Our target is an SRPBCC domain-containing protein from a Chloroflexia bacterium, or possibly one domain of it: MIHKIHGELIVDDYGMVTCRFERVLPYPAARVWRHLVDRRHLHEWLTSEPGGFIRPRAGSPVHLPTIGGAVIRGEVIDYEAERYLAIGWESADWLGGIVEWTLTPQEGETALAFQHSDERMGSSQATRTLANWHLALDMFEESLAGRPRTWNRDAWQEYFLHYVRTLPHAELQ

We start from this 64-residue minibinder: MKKTKEEKYYEKLERLKERFREKAKKRPFSEKELRLLVKLDYLLWFGGKYEQSDELDEIEKLLD

Predicted starting complex, target first:
């Protein structure tokens, strides 16, 4: 059995750190895309309350009130409808950088590649970032299925422990 | 002026974080240290909505 749900940490030759996930979603890319950018669903998986938004137009503002109370304020870097969204923000209370969704259609399904990249990501930030997005992507899939759930601390802690135990220490100092 | 319940909570959380750093100087962490790390890290990220003063007391016991 192959489990593709765990994220990977990629460190390039220049020290850029990337948290990457790959998921296969049993829906057409158009449906996945609409759910990703539809502000009516963001609070089901990404924000703590309604009112968050991502407008899929380069340079448009991003406003994401996160679980934990911090508000991410950023912008859309680039997009291609039904295929690609990149957003970015400067670190303040929360880790910034560039977050990307890439959707590849596969005969009624969608291959999702997700990345969060930052030059300033230390080892503890990488572990938290992987745990955060692992849970958020699980919740995205459940929201897509029409079964949104609330943030689950036990799930987050299980994911965090997984990444603490598996990440290479020397690359994250 | 009296400190709020929230201010007292975060002050205690910061003290426990510092005590953890002092005791857990070197990786790999023991199972006890991993359990403490998970709790502290969750509370640092999500404390405002999920804080529990009982949990800080339990962490304090584990650091002793």
């Amino acid at each position: 059995m192959i489990h593709k749900i765990h994220g990977e940490l990629i460190v390039d030759d220049y020290g850029m750190v990337t948290c990457r996930f790959e998921r296969v979603l049993p829906y057409p890319a158009a449906r996945v895309w609409r759910h990703l950018v539809d502000r009516r669903h963001l609070h089901e998986w990404l924000t703590s309350e309604p009112g968050g938004f991502i407008r899929p137009r380069a340079g448009s503002p991003v406003h994401l009130p996160t679980i934990g109370g911090a508000v991410i304020r950023g912008e859309v870097i680039d997009y291609e409808a039904e295929r690609y969204l990149a957003i970015g923000w400067e670190s303040a209370d929360w880790l910034g950088g560039i977050v990307e969704w890439t959707l590849t259609p596969q005969e009624g399904e969608t291959a999702l590649a997700f990345q969060h990249s930052d030059e300033r990501m230390g080892s503890s930030q990488a572990t938290r970032t992987l745990a955060n997005w692992h849970l958020a992507l699980d919740m995205f899939e459940e929201s897509l299925a029409g079964r949104p759930r609330t943030w689950n601390r036990d799930a987050w802690q299980e994911y965090f422990l997984h990444y603490v135990r598996t990440l290479p220490h020397a690359e994250l100092q | 002026m009296k400190k709020t319940k929230e201010e007292k909570y975060y002050e205690k959380l910061e003290r426990l974080k510092e005590r953890f750093r002092e005791k857990a100087k070197k990786r790999p962490f023991s199972e006890k240290e991993l359990r403490l790390l998970v709790k502290l890290d969750y509370l640092l990220w999500f404390g405002g909505k999920y804080e529990q003063s009982d949990e800080l007391d339990e962490i304090e016991k584990l650091l002793d």

The site is largely helical. The target offers aromatic and greasy side chains such as Trp156, Phe160 and Leu161, flanked by Arg128, Arg153 and Arg165, with loops and the C-terminal tail nearby. The binder lays its second helix along this surface and reaches Arg153 from its third.

Every structure and every effect on binding here is computed, not measured. We compare each variant with the parent, meaning the best design up to that point.

## Variant 1: position 38

We begin with p.Val38Thr, which is expected to be a weaker binder. Val38, in the binder's second helix, rests against the target's Gln157, Phe160 and Leu161. Threonine has nearly the same shape but swaps a methyl for a hydroxyl, which this greasy pocket probably cannot satisfy. The variant cannot be placed reliably on the target, and we keep the parent.

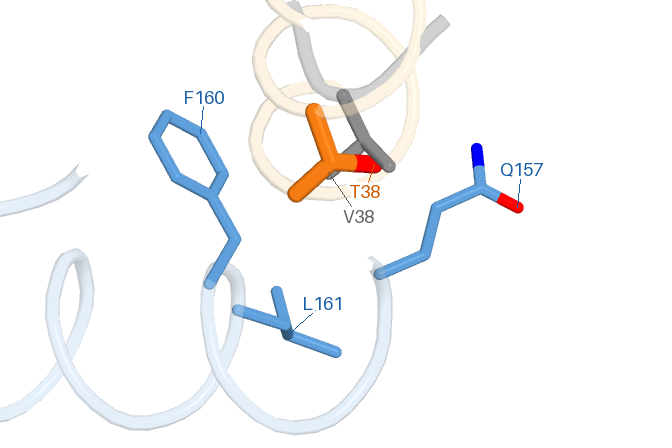
Binder mutation p.Val38Thr beside Gln157, Phe160 and Leu161, with the old side chain gray, the new one orange and target residues blue. Here and below, any dashes link polar atoms that lie close in one sampled model; the discussion ignores those that don't recur across predictions.

## Variant 2: position 55

With p.Glu55Gln, predicted affinity is lower. Glu55, in the binder's third helix, forms a salt bridge with the target's Arg153. Glutamine preserves the length and removes the charge, and the binding mode becomes uncertain. That suggests the charge matters, and Glu55 stays.

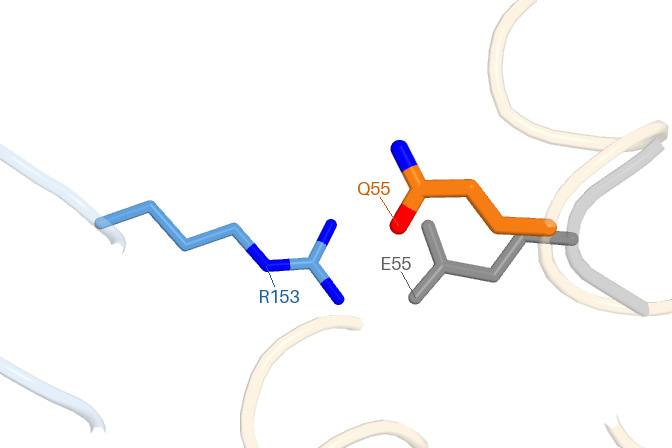
The p.Glu55Gln variant laid onto the parent's pose, near the target's Arg153.

## Variant 3: position 44

Next comes p.Leu44Lys, and the modelled interface improves. Neither leucine nor lysine makes a consistent target contact from this second-helix position, so the contacts do not explain the gain. Lys44 is carried forward in the new parent.

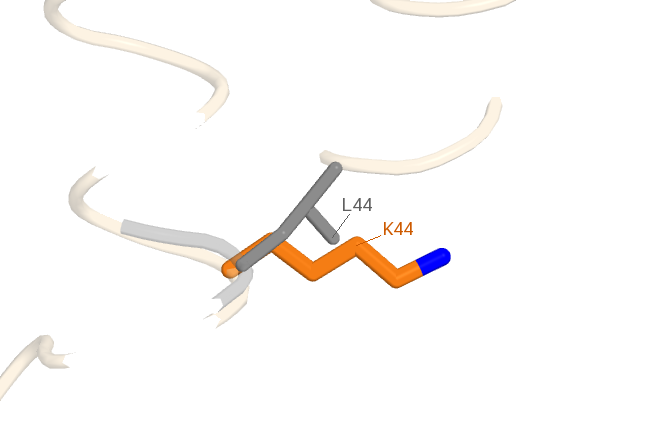
Binder mutation p.Leu44Lys, with no target residue close enough to draw.

## Variant 4: positions 35 and 43

Together, p.Arg35Lys and p.Leu43Phe are predicted to destabilize the complex greatly. Both sit in the binder's second helix. Arg35 pairs with the target's Glu158 and leans on Leu161, though it lies near the similarly charged Arg165; Leu43 only grazes Arg153. No dependable arrangement emerges for the variant. Shorter reach at 35 or extra bulk at 43 could be responsible, and we drop both.

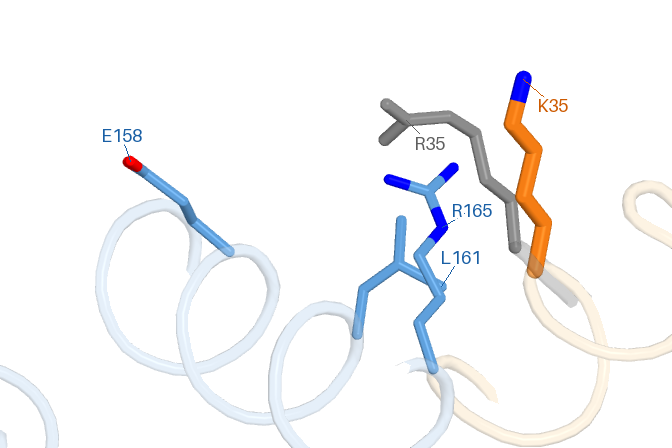
Binder mutation p.Arg35Lys with the target's Glu158, Leu161 and Arg165.

## Variant 5: position 42

The p.Tyr42Leu variant ranks far worse. The binder's Tyr42, also in the second helix, hydrogen-bonds to the target's Trp151 and lies against Arg153 and Trp156. Leucine has neither the flat ring nor the hydroxyl, and the model no longer settles on a binding mode. Being hydrophobic is apparently not enough here, so tyrosine remains.

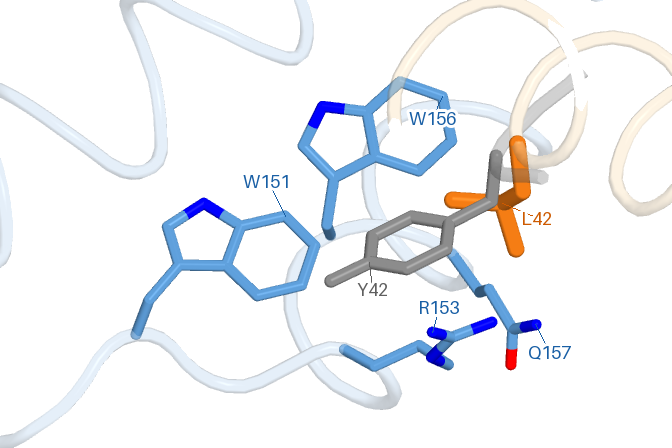
Binder mutation p.Tyr42Leu among the target's Trp151, Arg153, Trp156 and Gln157.

## Variant 6: position 55

For p.Glu55Tyr, predicted affinity is much lower. A tyrosine ring can stack with arginine, but it cannot reproduce the salt bridge from the binder's Glu55 to the target's Arg153, and the variant's placement is unreliable. Both replacements remove the negative charge, which is the likely common cause. The parent stands.

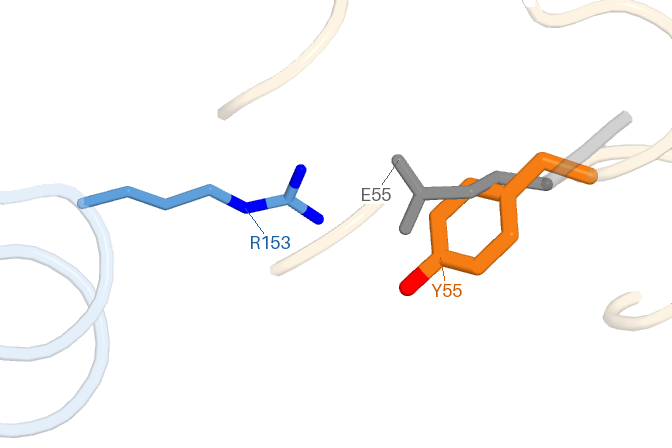
The p.Glu55Tyr variant superimposed on the parent's pose, near the target's Arg153.

## Variant 7: positions 38 and 45

Combining p.Val38Thr with p.Trp45Ile gives what is expected to be a much weaker binder. Threonine again intrudes where valine meets the target's Gln157, Phe160 and Leu161. Further along the helix, isoleucine replaces a broad ring that touches the target's Asp93 and Arg128. No convincing complex results, and neither mutation is kept. The larger drop hints that Trp45 contributes, but it is never changed alone.

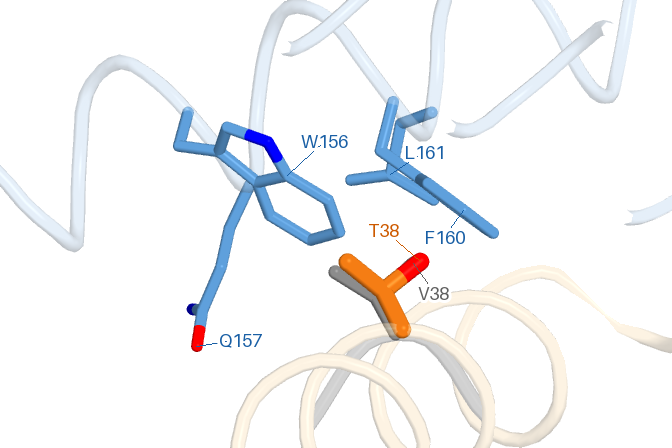
Binder mutation p.Val38Thr, laid onto the parent's pose, with the target's Trp156, Gln157, Phe160 and Leu161.

## Variant 8: position 41

With p.Asp41Gln, predicted affinity is much higher. Asp41, in the binder's second helix, makes a salt bridge to the target's Arg128 and touches Trp156 and Phe160. Of these, glutamine retains only Phe160, and the binder's Trp45 also loses the target's Asp93.

Meanwhile, the binder's first helix engages the target's tail: Lys17 touches Gln173 and hydrogen-bonds to its backbone, and Arg21 meets Leu172. A neutral amide may be easier to bury beside aromatic rings than a carboxylate, even a paired one. Gln41 joins the parent.

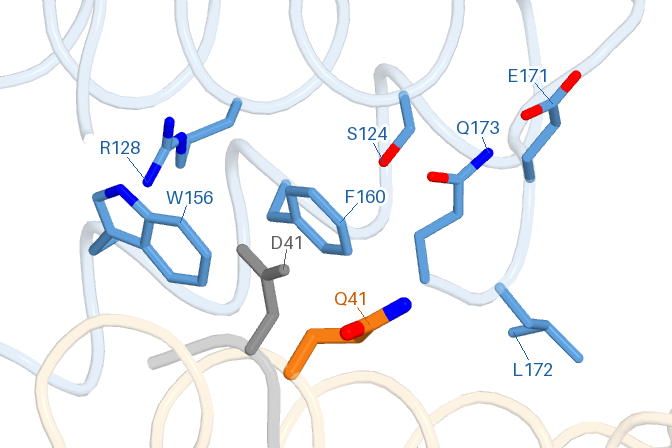
Binder mutation p.Asp41Gln amid target residues including Arg128, Trp156, Phe160 and Glu171.

## Variant 9: positions 37 and 40

The pair p.Leu37Phe and p.Leu40Tyr is predicted to stabilize the complex. In the binder's second helix, Leu37 touches the target's Leu172, while phenylalanine spans both Leu172 and Phe160. Position 40 has no persistent partner before or after.

Elsewhere, the binder's Phe29 gains the target's Leu172 and its Leu34 gains Arg165, while Lys17 and Arg21 give up their new tail contacts. Fuller hydrophobic packing is a plausible explanation, though we cannot divide the credit. Both mutations go forward.

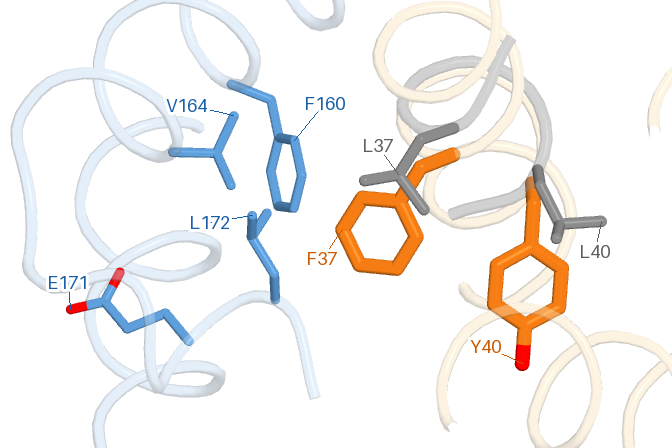
Binder mutations p.Leu37Phe and p.Leu40Tyr with the target's Phe160, Val164, Glu171 and Leu172.

## Variant 10: positions 31 and 46

When we introduce p.Glu31Arg and p.Phe46Leu, the modelled interface deteriorates sharply. These sit toward opposite ends of the binder's second helix. Glu31 pairs with the target's Arg165, so arginine would turn attraction into repulsion. Phe46 nestles against the target's Ile67, Trp151 and Trp156, where leucine would offer less surface. Either could explain why no clear binding mode survives, and both are discarded.

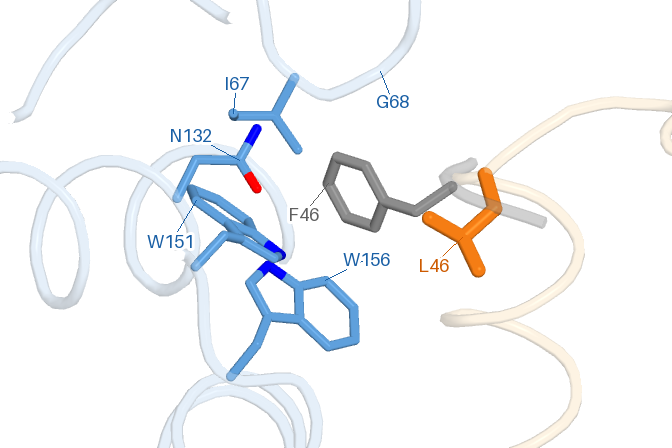
Binder mutation p.Phe46Leu, laid onto the parent's pose, near target residues including Ile67, Trp151 and Trp156.

## Variant 11: position 34

The p.Leu34Gly variant is expected to be a far weaker binder. The binder's Leu34 covers the target's Leu161, Val164 and Arg165. Glycine removes that side chain and also tends to loosen a helix, here the main binding helix. Both effects may contribute to the variant's uncertain placement. We retain leucine.

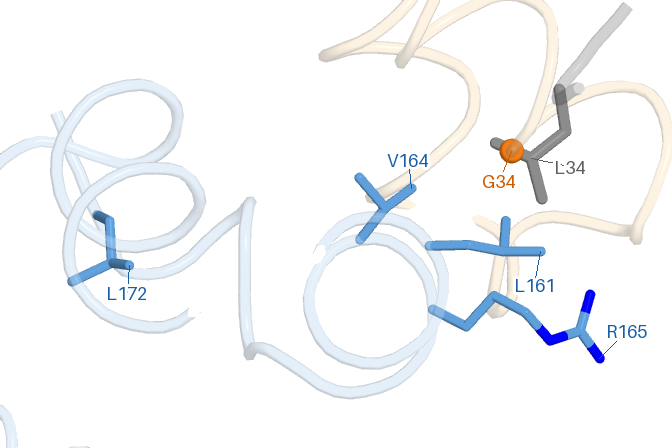
Binder mutation p.Leu34Gly facing the target's Leu161, Val164, Arg165 and Leu172.

## Variant 12: positions 10 and 29

With p.Tyr10Glu and p.Phe29Leu, the design ranks better. Position 10, in the binder's first helix, has no regular target contact with either residue. At loop position 29, leucine touches the target's Leu172 just as phenylalanine does.

The differences lie elsewhere. The binder's Lys17, Arg35 and Phe37 pick up the target's Glu171, Leu161 and His169, respectively, while Leu34 loses Arg165 and Phe46 loses Ile67. The tail may be settling more comfortably, but neither mutation is isolated. This becomes the parent.

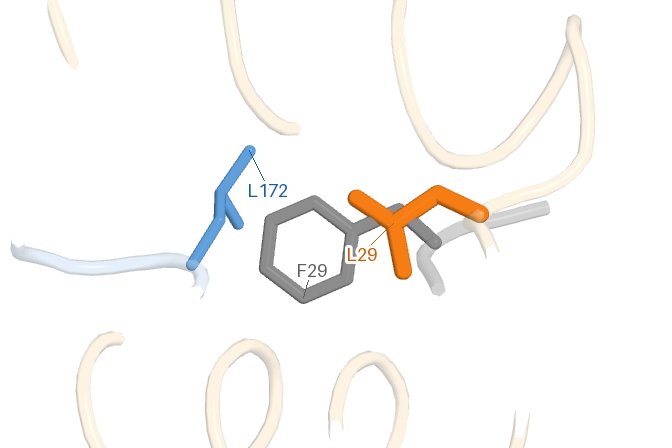
Binder mutation p.Phe29Leu beside the target's Leu172.

## Variant 13: position 35

After p.Arg35Trp, predicted affinity is essentially unchanged. The binder gives up its salt bridge to the target's Glu158, but also sheds a positive charge near Arg165. Tryptophan still touches Leu161 and adds Gln157, so gains and losses may cancel. Arginine is apparently not essential here, but with no advantage to the change, it stays.

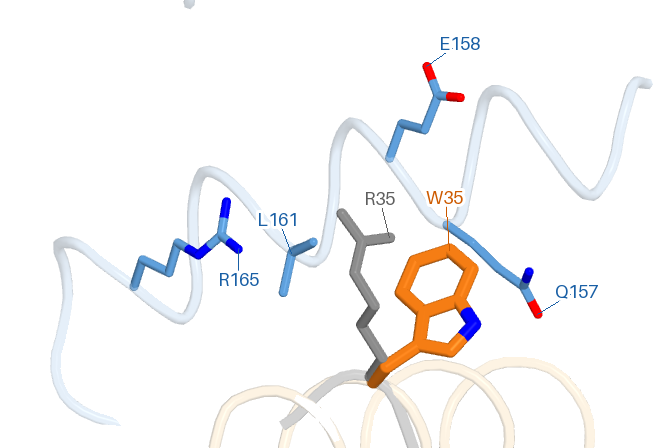
Binder mutation p.Arg35Trp with the target's Gln157, Glu158, Leu161 and Arg165.

## Variant 14: positions 21 and 42

Making p.Arg21Met and p.Tyr42His together is predicted to destabilize the complex severely. Arg21, in the binder's first helix, merely brushes the target's Ala170, Glu171 and Gln173. Tyr42 is far more involved, hydrogen-bonding to Trp151 and touching the target's Arg153, Trp156 and Gln157. The variant finds no reliable position. Given the leucine result, the shorter, more polar histidine is the likelier cause, though it is not tested alone. We keep neither.

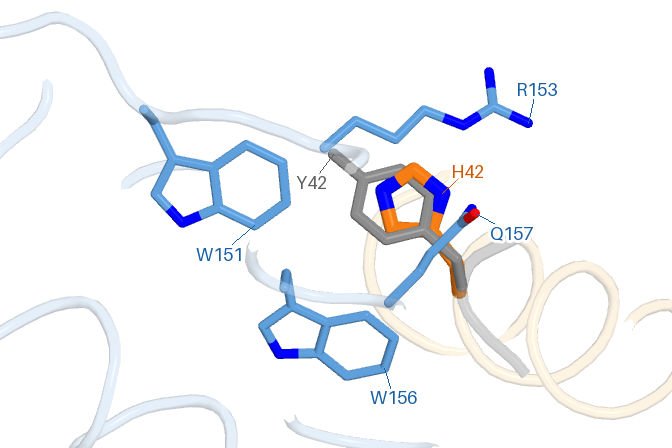
Binder mutation p.Tyr42His among the target's Trp151, Arg153, Trp156 and Gln157.

## Variant 15: position 24

The modelled interface deteriorates with p.Ala24Phe. Both side chains touch the target's Leu172 from the binder's first helix. With the larger ring, however, the binder's Lys17, Leu29 and Phe37 lose the target's Glu171, Leu172 and His169, respectively, although Phe46 regains Ile67. The added bulk seems to push the tail away from its other partners, so alanine remains.

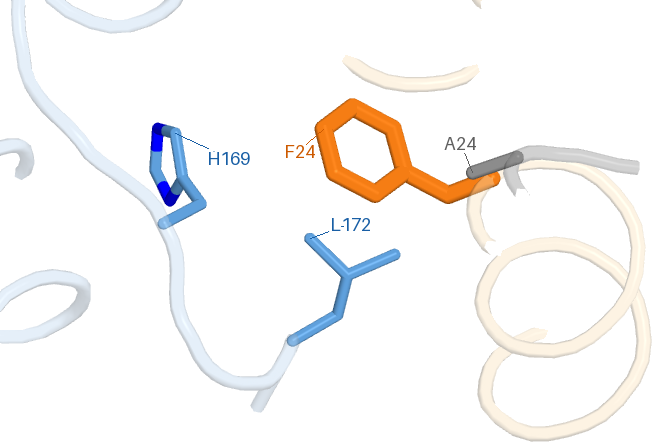
Binder mutation p.Ala24Phe near the target's His169 and Leu172.

## Variant 16: position 31

Predicted affinity is far lower for p.Glu31Gln. The binder's Glu31 forms a salt bridge with the target's Arg165; glutamine is similar in size but neutral, and the complex cannot be modelled with confidence. Because this mutation comes alone, it points to the charge itself, consistent with the earlier variant carrying arginine here. Glu31 stays.

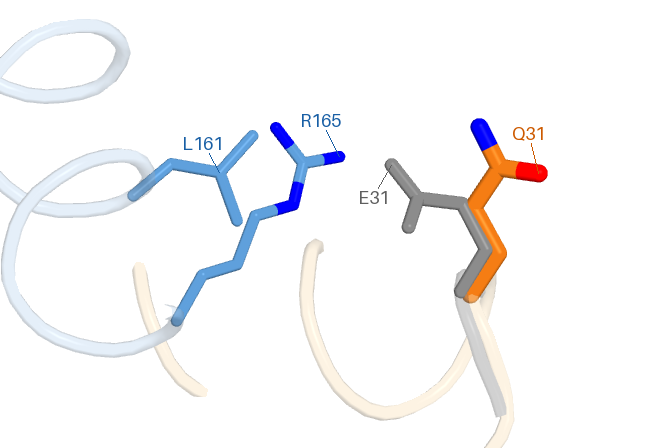
The p.Glu31Gln variant overlaid on the parent's pose, with the target's Leu161 and Arg165.

## Variant 17: position 52

The p.Gln52Arg variant ranks about level with the parent. Gln52 lies in a binder loop without a lasting target partner. Arginine brings a positive charge near the target's Arg153, but a flexible side chain with access to water may tolerate that. We leave the parent as it is.

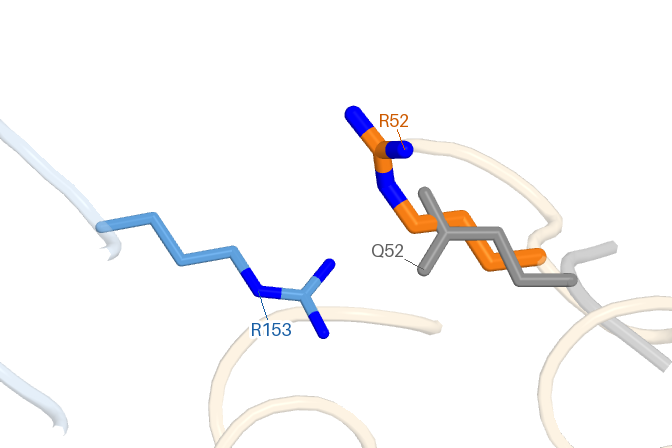
Binder mutation p.Gln52Arg near the target's Arg153.

## Variant 18: position 34

With p.Leu34Gln, we expect a much weaker binder. The binder's Leu34 now lies against the target's Leu161 and Val164, and putting an amide there leaves the binding mode unresolved. Glutamine suits helices well, unlike glycine, so lost hydrophobic contact is the simplest explanation for both results. Leucine is retained.

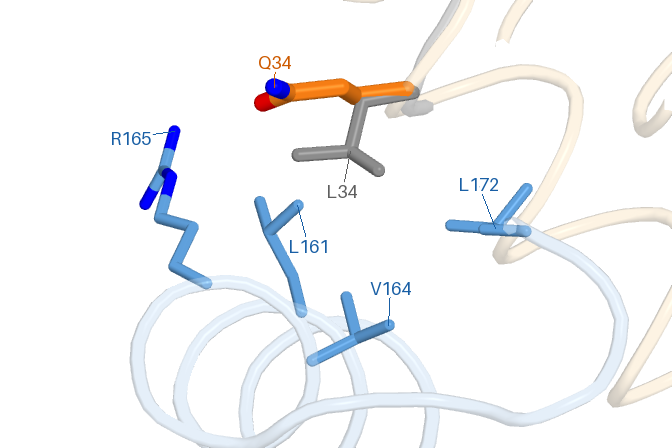
The p.Leu34Gln variant laid onto the parent's pose, with the target's Leu161, Val164, Arg165 and Leu172.

## Variant 19: positions 37 and 42

The combination of p.Phe37Tyr and p.Tyr42Lys ranks far worse. The binder's Phe37 is surrounded by the target's Phe160, Val164, His169, Glu171 and Leu172, where a hydroxyl may be hard to accommodate. Lysine at 42 removes the ring and hydroxyl that engage the target's Trp151 and Trp156, and would put positive charge beside Arg153. No trustworthy placement emerges, and both are dropped. Since other replacements of Tyr42 also fare badly, this says little about Tyr37.

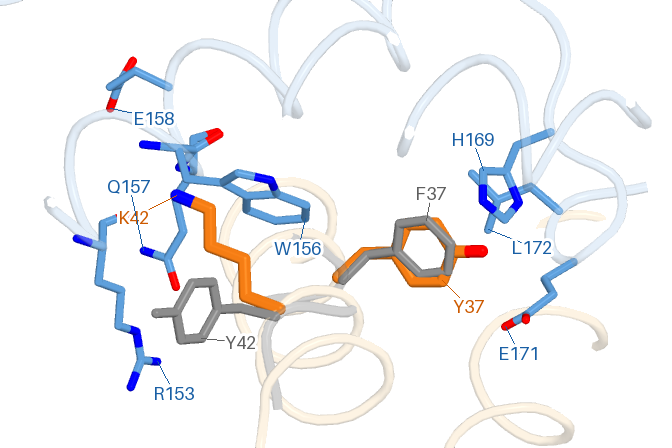
Binder mutations p.Phe37Tyr and p.Tyr42Lys, laid onto the parent's pose, with target residues including Arg153, Trp156, His169 and Leu172.

## The resulting design

The best design overall is variant 12: MKKTKEEKYEEKLERLKERFREKAKKRPLSEKELRLFVKYQYLKWFGGKYEQSDELDEIEKLLD

It carries p.Tyr10Glu, p.Phe29Leu, p.Leu37Phe, p.Leu40Tyr, p.Asp41Gln and p.Leu44Lys. It ranks far better than the start, and its interface is predicted with confidence. In this model, the target's Glu171 accepts hydrogen bonds from the binder's Tyr40 and Gln41 and forms a salt bridge with Lys44. These bonds are not seen when those mutations first appear, so they may not explain the original gains.

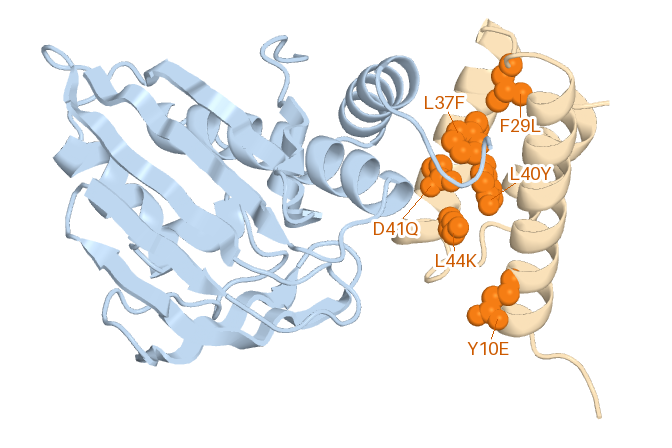
The whole final complex, with the target pale blue, the binder pale orange and side chains that differ from the start as orange spheres.

## What this target wants

The predictions favor a binder helix with a hydrophobic center: leucine at 34 and valine at 38 against the target's surface from Phe160 to Val164. Tyrosine at 42 is preferred, presumably for both its ring and its hydrogen bond to the target's Trp151. The binder's Phe37, Trp45 and Phe46 extend the packing, although they are only ever changed alongside other residues.

At the edges, the predictions favor glutamates at binder positions 31 and 55, facing the target's Arg165 and Arg153. Yet not every salt bridge is worth keeping: neutral glutamine is strongly preferred to aspartate at 41, and tryptophan does about as well as arginine at 35.

For the target's tail, the models favor a small residue at binder position 24 beside Leu172, and the best design offers polar or positive partners for Glu171 at 40, 41 and 44. They argue against polar side chains at 34 or 38, glycine at 34, replacing Tyr42, neutralizing Glu31 or Glu55, and crowding the tail with bulk at 24.